# Nanobody edits against a DUF2071 domain-containing protein

## The starting interface

The starting design was a 112-residue nanobody (VHH) that sat against a DUF2071 domain-containing protein from Planococcaceae, using both its CDR loops and its framework. Nothing was measured: all structures and effects on binding are model predictions.

Target sequence: MNFQKGGRTMEKPWVMAQTWRNLVFLHWPISADALRPFIPSELAIDLYDGQAWIGVVPFIADHTRLRFFFPFPIAGNYRELNVRTYVRCNGRAGVYFFSLDADSLLAVKAASAGGFLPYRYARINSGSKGSRHLFTSRPAASIHGENFRMGFTPAAGILEASKLERWLTERYCLWTKPKAILYRVDIAHAPWRLQNVHIEIAENSLAPFLPAGWNAGQPLAHFSGVQKTRFYPPVKETM

Starting nanobody: EVQLVESGGGLVQAGGSLRLSCVASGITLDDGLNAWYRQPPGNERDWVATINGGDLYYADSVKGRFTVSRDNAKNTLYLQMNSLEPEDTATYYCWDKENNIWGQGTLVTVSS

The two are predicted to dock like this:
Amino acid sequence: MNFQKGGRTMEKPWVMAQTWRNLVFLHWPISADALRPFIPSELAIDLYDGQAWIGVVPFIADHTRLRFFFPFPIAGNYRELNVRTYVRCNGRAGVYFFSLDADSLLAVKAASAGGFLPYRYARINSGSKGSRHLFTSRPAASIHGENFRMGFTPAAGILEASKLERWLTERYCLWTKPKAILYRVDIAHAPWRLQNVHIEIAENSLAPFLPAGWNAGQPLAHFSGVQKTRFYPPVKETM
Amino acid sequence: EVQLVESGGGLVQAGGSLRLSCVASGITLDDGLNAWYRQPPGNERDWVATINGGDLYYADSVKGRFTVSRDNAKNTLYLQMNSLEPEDTATYYCWDKENNIWGQGTLVTVSS
């Protein structure tokens, strides 16, 4: 398997590996001004043709392994839904997560230790009937009733990704800032094998901190059936 | 037990001032990201101001009139509102990003 790594990383081995299945990318444009208050000031908001973008990304995670507990998976498969945007720092392009919802309490506790990543426990259901898939998520502790409900049907055939599609998806690091310290985590995965997908969003009240109507338009939507990933040790960013 | 409680709302005449407080319990407001929102009657909730570490951000409609601050010793977020206008009438909510928790709101009514 050919992996691409985000940015210049010391040659340390990966620390966690995961397979992502039935992943859907949903993307809406948004003004950079609407995002600035919610993103660490060290991170520049990445733009395509003058627009920032919000990503909502449901998927199934399986075969989660820590390198030092190989070959034993540390969690069974679980469902995840990310809300994210795209940023740049120190010459690298990557991802900043606003929230990561998961239906595995173990995964939530492990990934949110010390406040490292903004994981939340959520009640998530997924299933399929024929070629149509359903995905629903409700974070357990949401006072304002965040909810996500989508049906989707992937189309056959792998796309030749456009410039925008690559810009949205070919990201190989994330940043997080627990306790006022900015960290980068490099991520290795093969280039995305994207498919068109028909989607029906019945409910989307995620990210209530963003301006009303950020999610009103039709999103760009893409599907990928399987992606293998590796995560590298966090690196403290120096500015 | 984890909660944010807003107070300090009330009726004020245009041109007046109010100071809102948001007291956190069960969590610590440290150098994290906290924000104020408002929901005018019959309208969507709008972002007002954010404090994130040492960085302060304001909606265009409140710049120069409102000031957000945080007192970590009192575990309290503040919103100083000056030169109030009738358009500022709303229920004001505070938010803590780390714990994804909202307060129940405090009503501010600005009369003409």

Residues are numbered sequentially along each chain, with no antibody scheme applied. The binder's L33, W47, T50, Y57 and W95 gathered around a helical patch of the target, R36, P37 and F38. Binder Y37, E44, W95 and W102 met a target loop bearing P208, F209 and A212, while R45 and W102 lay against target H144. Hydrogen bonds ran from binder Y37 to the backbone of target F209, and from binder R45, D55 and N100 to target H144, S41 and E146, respectively.

## Around the target helix

The first step changed D to Q at position 55 and Y to W at position 57, both in CDR2. Predicted binding was much weaker. W57 still lay against target R36 and P37, but Q55 only grazed target S41, to which the aspartate had hydrogen-bonded. Either the lost bond or the bulkier ring could have been responsible.

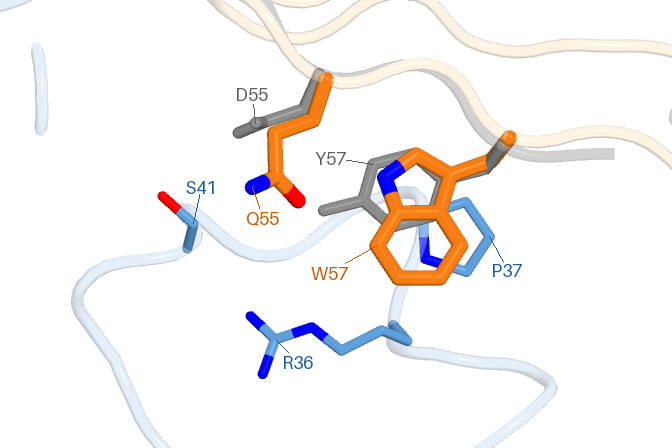
Y to W at position 57 and D to Q at position 55 near target R36, P37 and S41, with old side chains in gray, new ones in orange and target residues in blue. Throughout, dashed lines are the polar contacts of just the one model drawn; the text counts only contacts that most of the models share.

Step 2 combined L to R at position 33, in CDR1, with K to D at position 97, in CDR3, and was strongly disfavored by the calculation. The variant could not be placed reliably. L33 had rested on target F38, and K97 had brushed target F38, Y96 and F98. A charge replacing leucine beside an aromatic ring may have been costly, although the edits could not be separated.

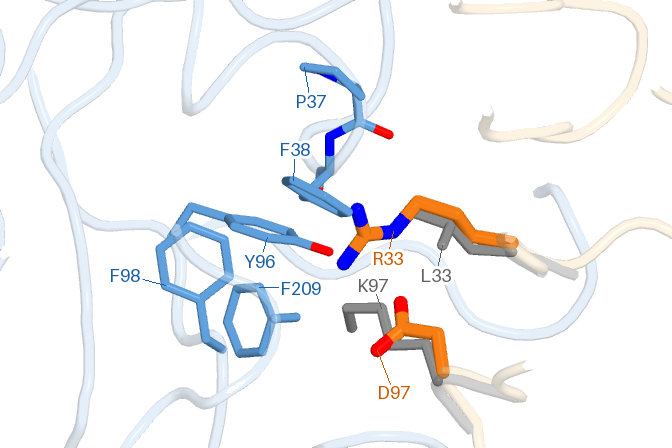
L to R at position 33 and K to D at position 97, laid onto the earlier design's pose, with target P37, F38, Y96, F98 and F209.

With D to T at position 55 and Y to Q at position 57, step 3 was predicted to bind far worse. T55 lost the hydrogen bond to target S41, and Q57 kept target P37 but gave up R36. Elsewhere, binder Y37 and K97 gained packing on target F38 and Y96, while binder N100 lost its bond to target E146.

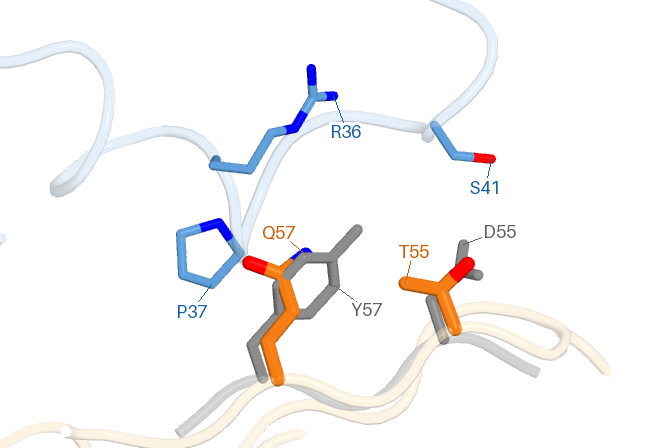
Y to Q at position 57 and D to T at position 55, with target R36, P37 and S41.

Step 4 paired N to S at position 52, in CDR2, with Y to Q at position 57. The predicted effect was strongly negative. S52 lost the asparagine's light touch on target I39 and P40, and Q57 again packed only on P37. The binder shifted, so that D55 reached the target's S41 backbone and formed a salt bridge with K177, but also approached the like-charged E42. Framework Y37 and E44 lost their packing on target F209 and A212.

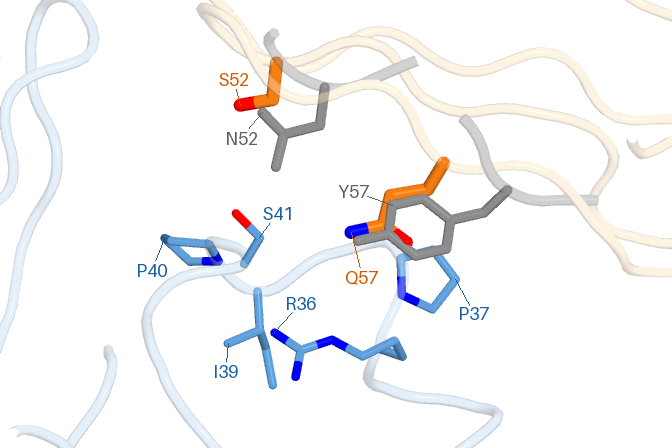
Y to Q at position 57 and N to S at position 52, with target R36, P37, I39, P40 and S41.

Step 5 made a single edit, Y to D at position 57, and predicted binding weakened sharply. Aspartate might seem a natural partner for target R36, but it scarcely reached R36 or P37, and a short carboxylate presumably could not replace a broad ring. Binder D31 and Y37 picked up packing on target A180 and F38, without making up the loss.

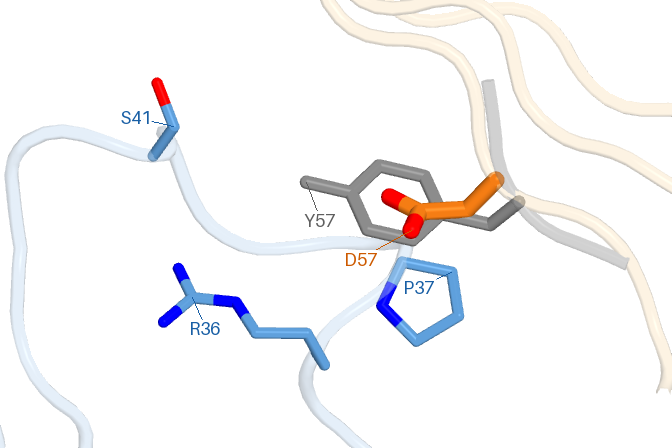
Y to D at position 57, with target R36, P37 and S41.

In step 6, Y to F at position 57 was heavily disfavored by the calculation. Phenylalanine packed on target R36 and P37 as tyrosine had, so the contacts did not explain the result. The hydroxyl apparently mattered, although no hydrogen bond was seen for it.

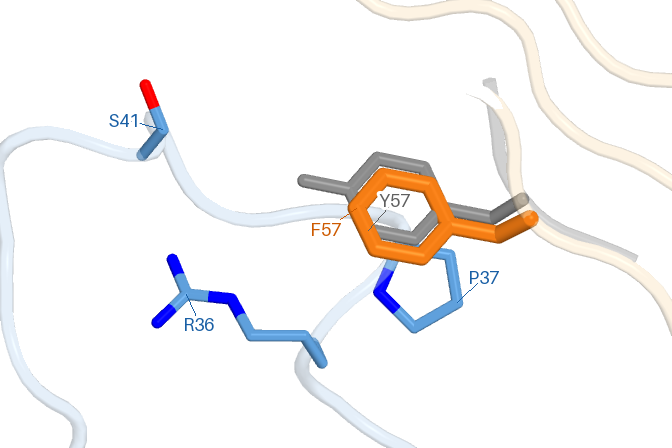
Y to F at position 57, with target R36, P37 and S41.

## CDR1 and the neighboring loops

Step 7 introduced T to S at position 28, in CDR1, and N to S at position 99, in CDR3. Predicted binding was essentially unchanged. Neither position held a steady contact with the target before or after, which probably explains the tolerance. The starting sequence remained the best design so far.

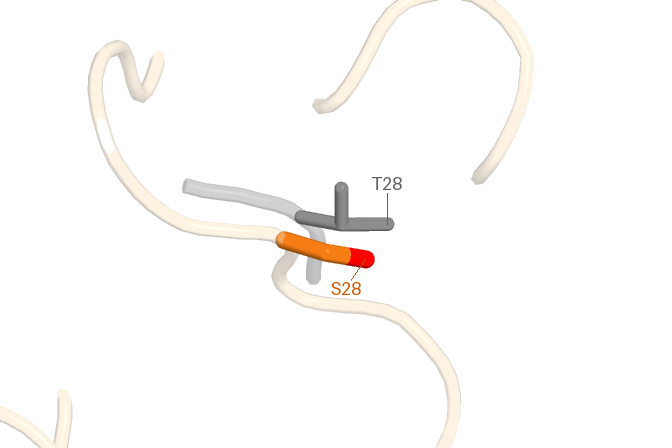
T to S at position 28, with no target residue close enough to be drawn.

L to K at position 33, in step 8, had a large negative predicted effect. Leucine's packing on target F38 gave way to a complex with no dependable pose. A long, charged side chain seemed poorly suited to this nonpolar spot.

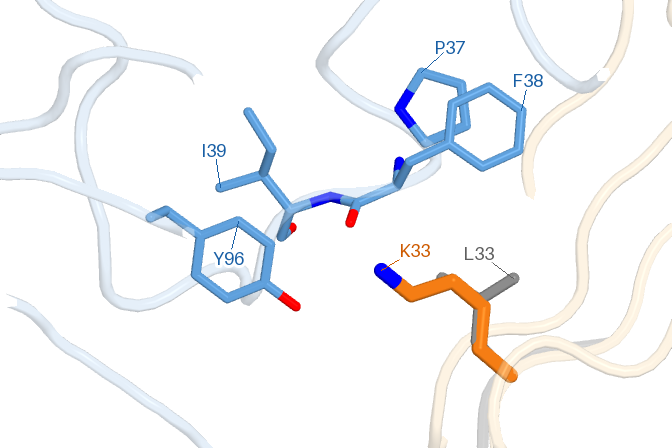
L to K at position 33, with target P37, F38, I39 and Y96.

Step 9 tried L to F at position 33, and the variant was predicted to bind much worse. Phenylalanine could in principle have stacked on target F38, yet the binder's placement was again uncertain. Together with the lysine result, this suggested that room was limited, whatever the side chain's charge.

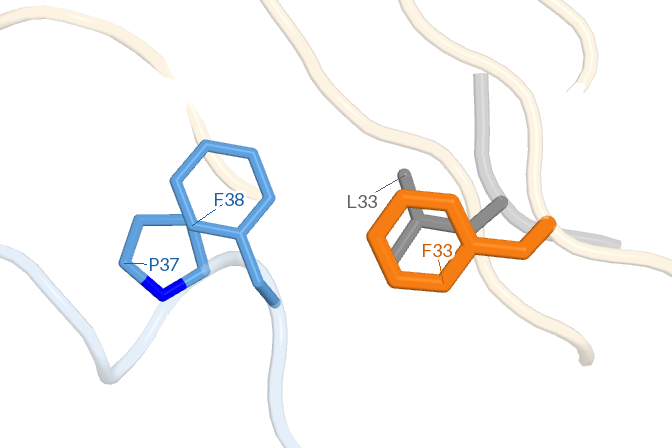
L to F at position 33, with target P37 and F38.

For N to E at position 52, in step 10, predicted binding was weaker. Where asparagine had skimmed target I39 and P40, glutamate formed a salt bridge with target K177 but also sat near target E42, so repulsion may have offset the attraction. Binder K97 gained packing on target Y96, and binder N100 lost its bond to target E146.

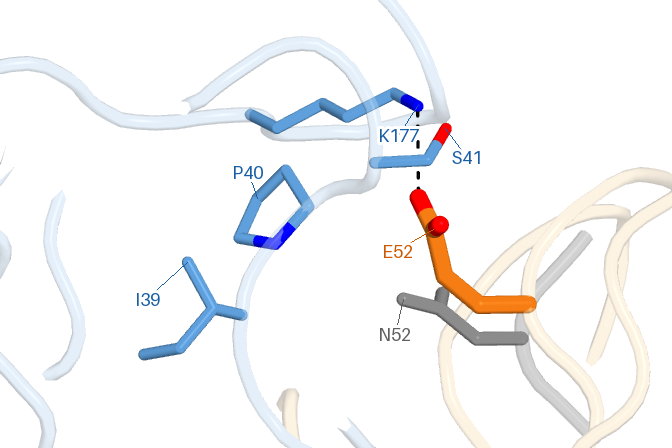
N to E at position 52, with target I39, P40, S41 and K177.

## CDR3 and the rim of the helical patch

Step 11 changed E to R at position 98, in CDR3, and was favored by the calculation. Neither side chain contacted the target steadily, so no direct interaction accounted for the gain. The charge reversal may have acted at longer range or on the loop's shape. R98 was carried forward in the best design so far.

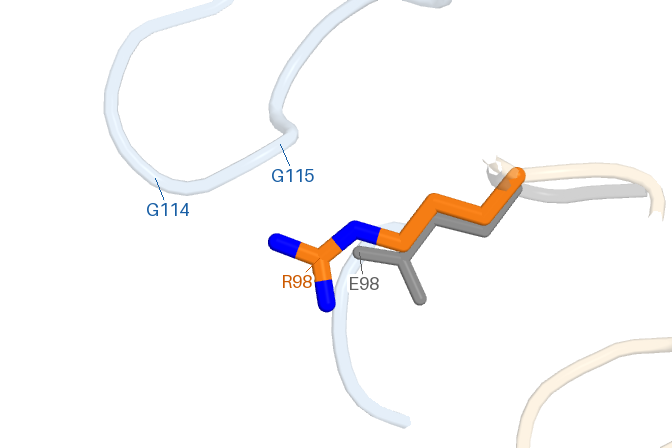
E to R at position 98, with target G114 and G115.

On that background, step 12 changed L to V at position 33 and K to L at position 97. Predicted binding was far weaker. V33 still packed on target F38, while L97 settled on target F209 in place of the lysine's glancing contacts with F38, Y96 and F98. Binder N52 gained a bond to the target's P37 backbone, and binder N100 packed on target H144 and P208. However, framework E44 and W47 lost their packing on target A212 and F38, which may have outweighed those additions.

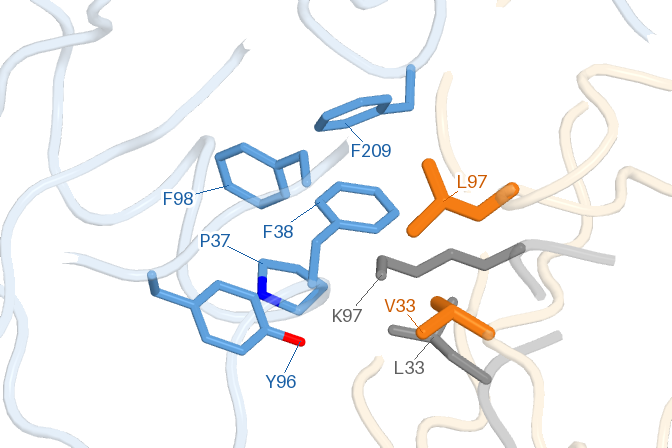
L to V at position 33 and K to L at position 97, with target P37, F38, Y96, F98 and F209.

Y to K at position 57, in step 13, was predicted to bind much worse than the best design so far. Lysine kept the packing on target P37 and hydrogen-bonded to the backbone of R36 and I39, but brought its positive charge close to that of R36. Binder D55 and K97 gained contacts with the target's S41 backbone and F98, while framework Y37, E44 and W47 lost packing on target F209, A212 and F38. The new polar contacts seemed a poor exchange for the tyrosine's fit.

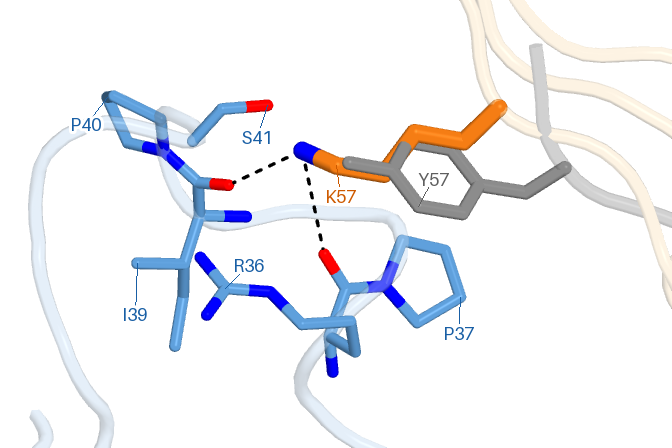
Y to K at position 57, with target R36, P37, I39, P40 and S41.

Step 14 combined L to V at position 33 with N to S at position 100, in CDR3, and the predicted effect was positive. V33 touched target P37 and F38 only lightly, and S100 hydrogen-bonded to target R120, whereas the asparagine had bonded to E146. Binder N52 gained bonds to the backbone of target P37 and I39, and binder K97 to target Y96. The smaller side chains may have let their neighbors settle closer, but neither edit could be credited alone. The contrast with step 12 cast suspicion on the loss of K97 there. Both edits joined R98 in the best design so far.

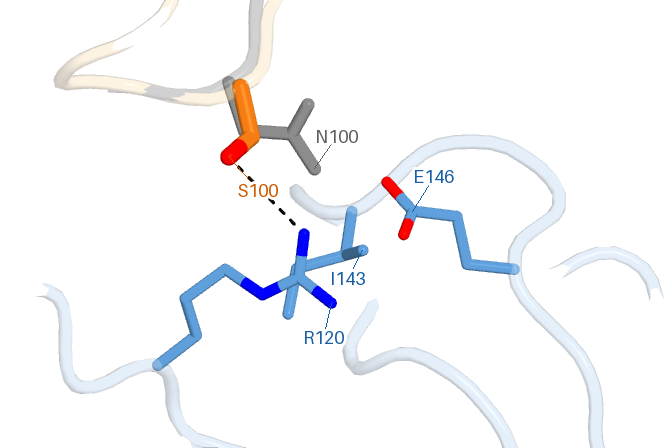
N to S at position 100, with target R120, I143 and E146.

In step 15, V to N at position 33 gave weaker predicted binding. Asparagine replaced the valine's light contacts with a hydrogen bond to the backbone of target P37. That bond may not have repaid the cost of shielding a polar amide from water, and valine was kept.

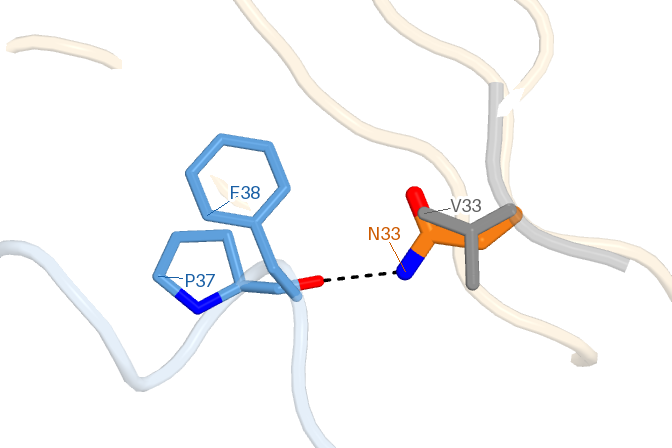
V to N at position 33, with target P37 and F38.

## The resulting complex

The best design overall came from step 14 and carried L to V at position 33, E to R at position 98 and N to S at position 100. It was predicted to bind far better than the starting design, and its interface was modelled with confidence.

Final nanobody: EVQLVESGGGLVQAGGSLRLSCVASGITLDDGVNAWYRQPPGNERDWVATINGGDLYYADSVKGRFTVSRDNAKNTLYLQMNSLEPEDTATYYCWDKRNSIWGQGTLVTVSS

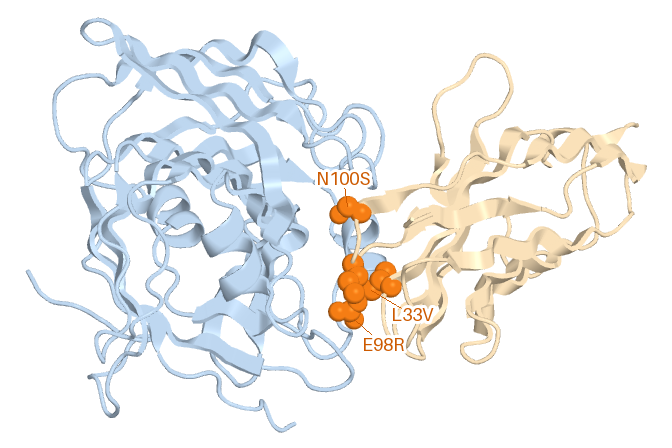
The whole final complex, with the target in pale blue, the binder in pale orange and side chains that differ from the start as orange spheres.

## What the target wants from a binder

The predictions favored aromatic cover over the target's R36 to F38 patch and P208 to F209 loop, supplied by binder Y37, W47, Y57, W95 and W102, with T50 on target P37 and E44 on target A212. Of these, only position 57 was varied, and it called for tyrosine: even phenylalanine was strongly disfavored. Position 33 suited a compact aliphatic side chain, leucine or valine, over a bulky, charged or polar one.

Around this core, the favored design made hydrogen bonds from binder N52 to the target's P37 and I39 backbone, and from binder D55, K97 and S100 to target S41, Y96 and R120. Positions 55, 97 and 100 were only edited alongside others, so their individual needs remained less certain. Arginine was preferred to glutamate at position 98 despite having no steady contact. The predictions argued against glutamate at position 52, near target E42, and lysine at position 57, near target R36. They also disfavored variants that gained new contacts while loosening the framework's packing on target F38, F209 or A212.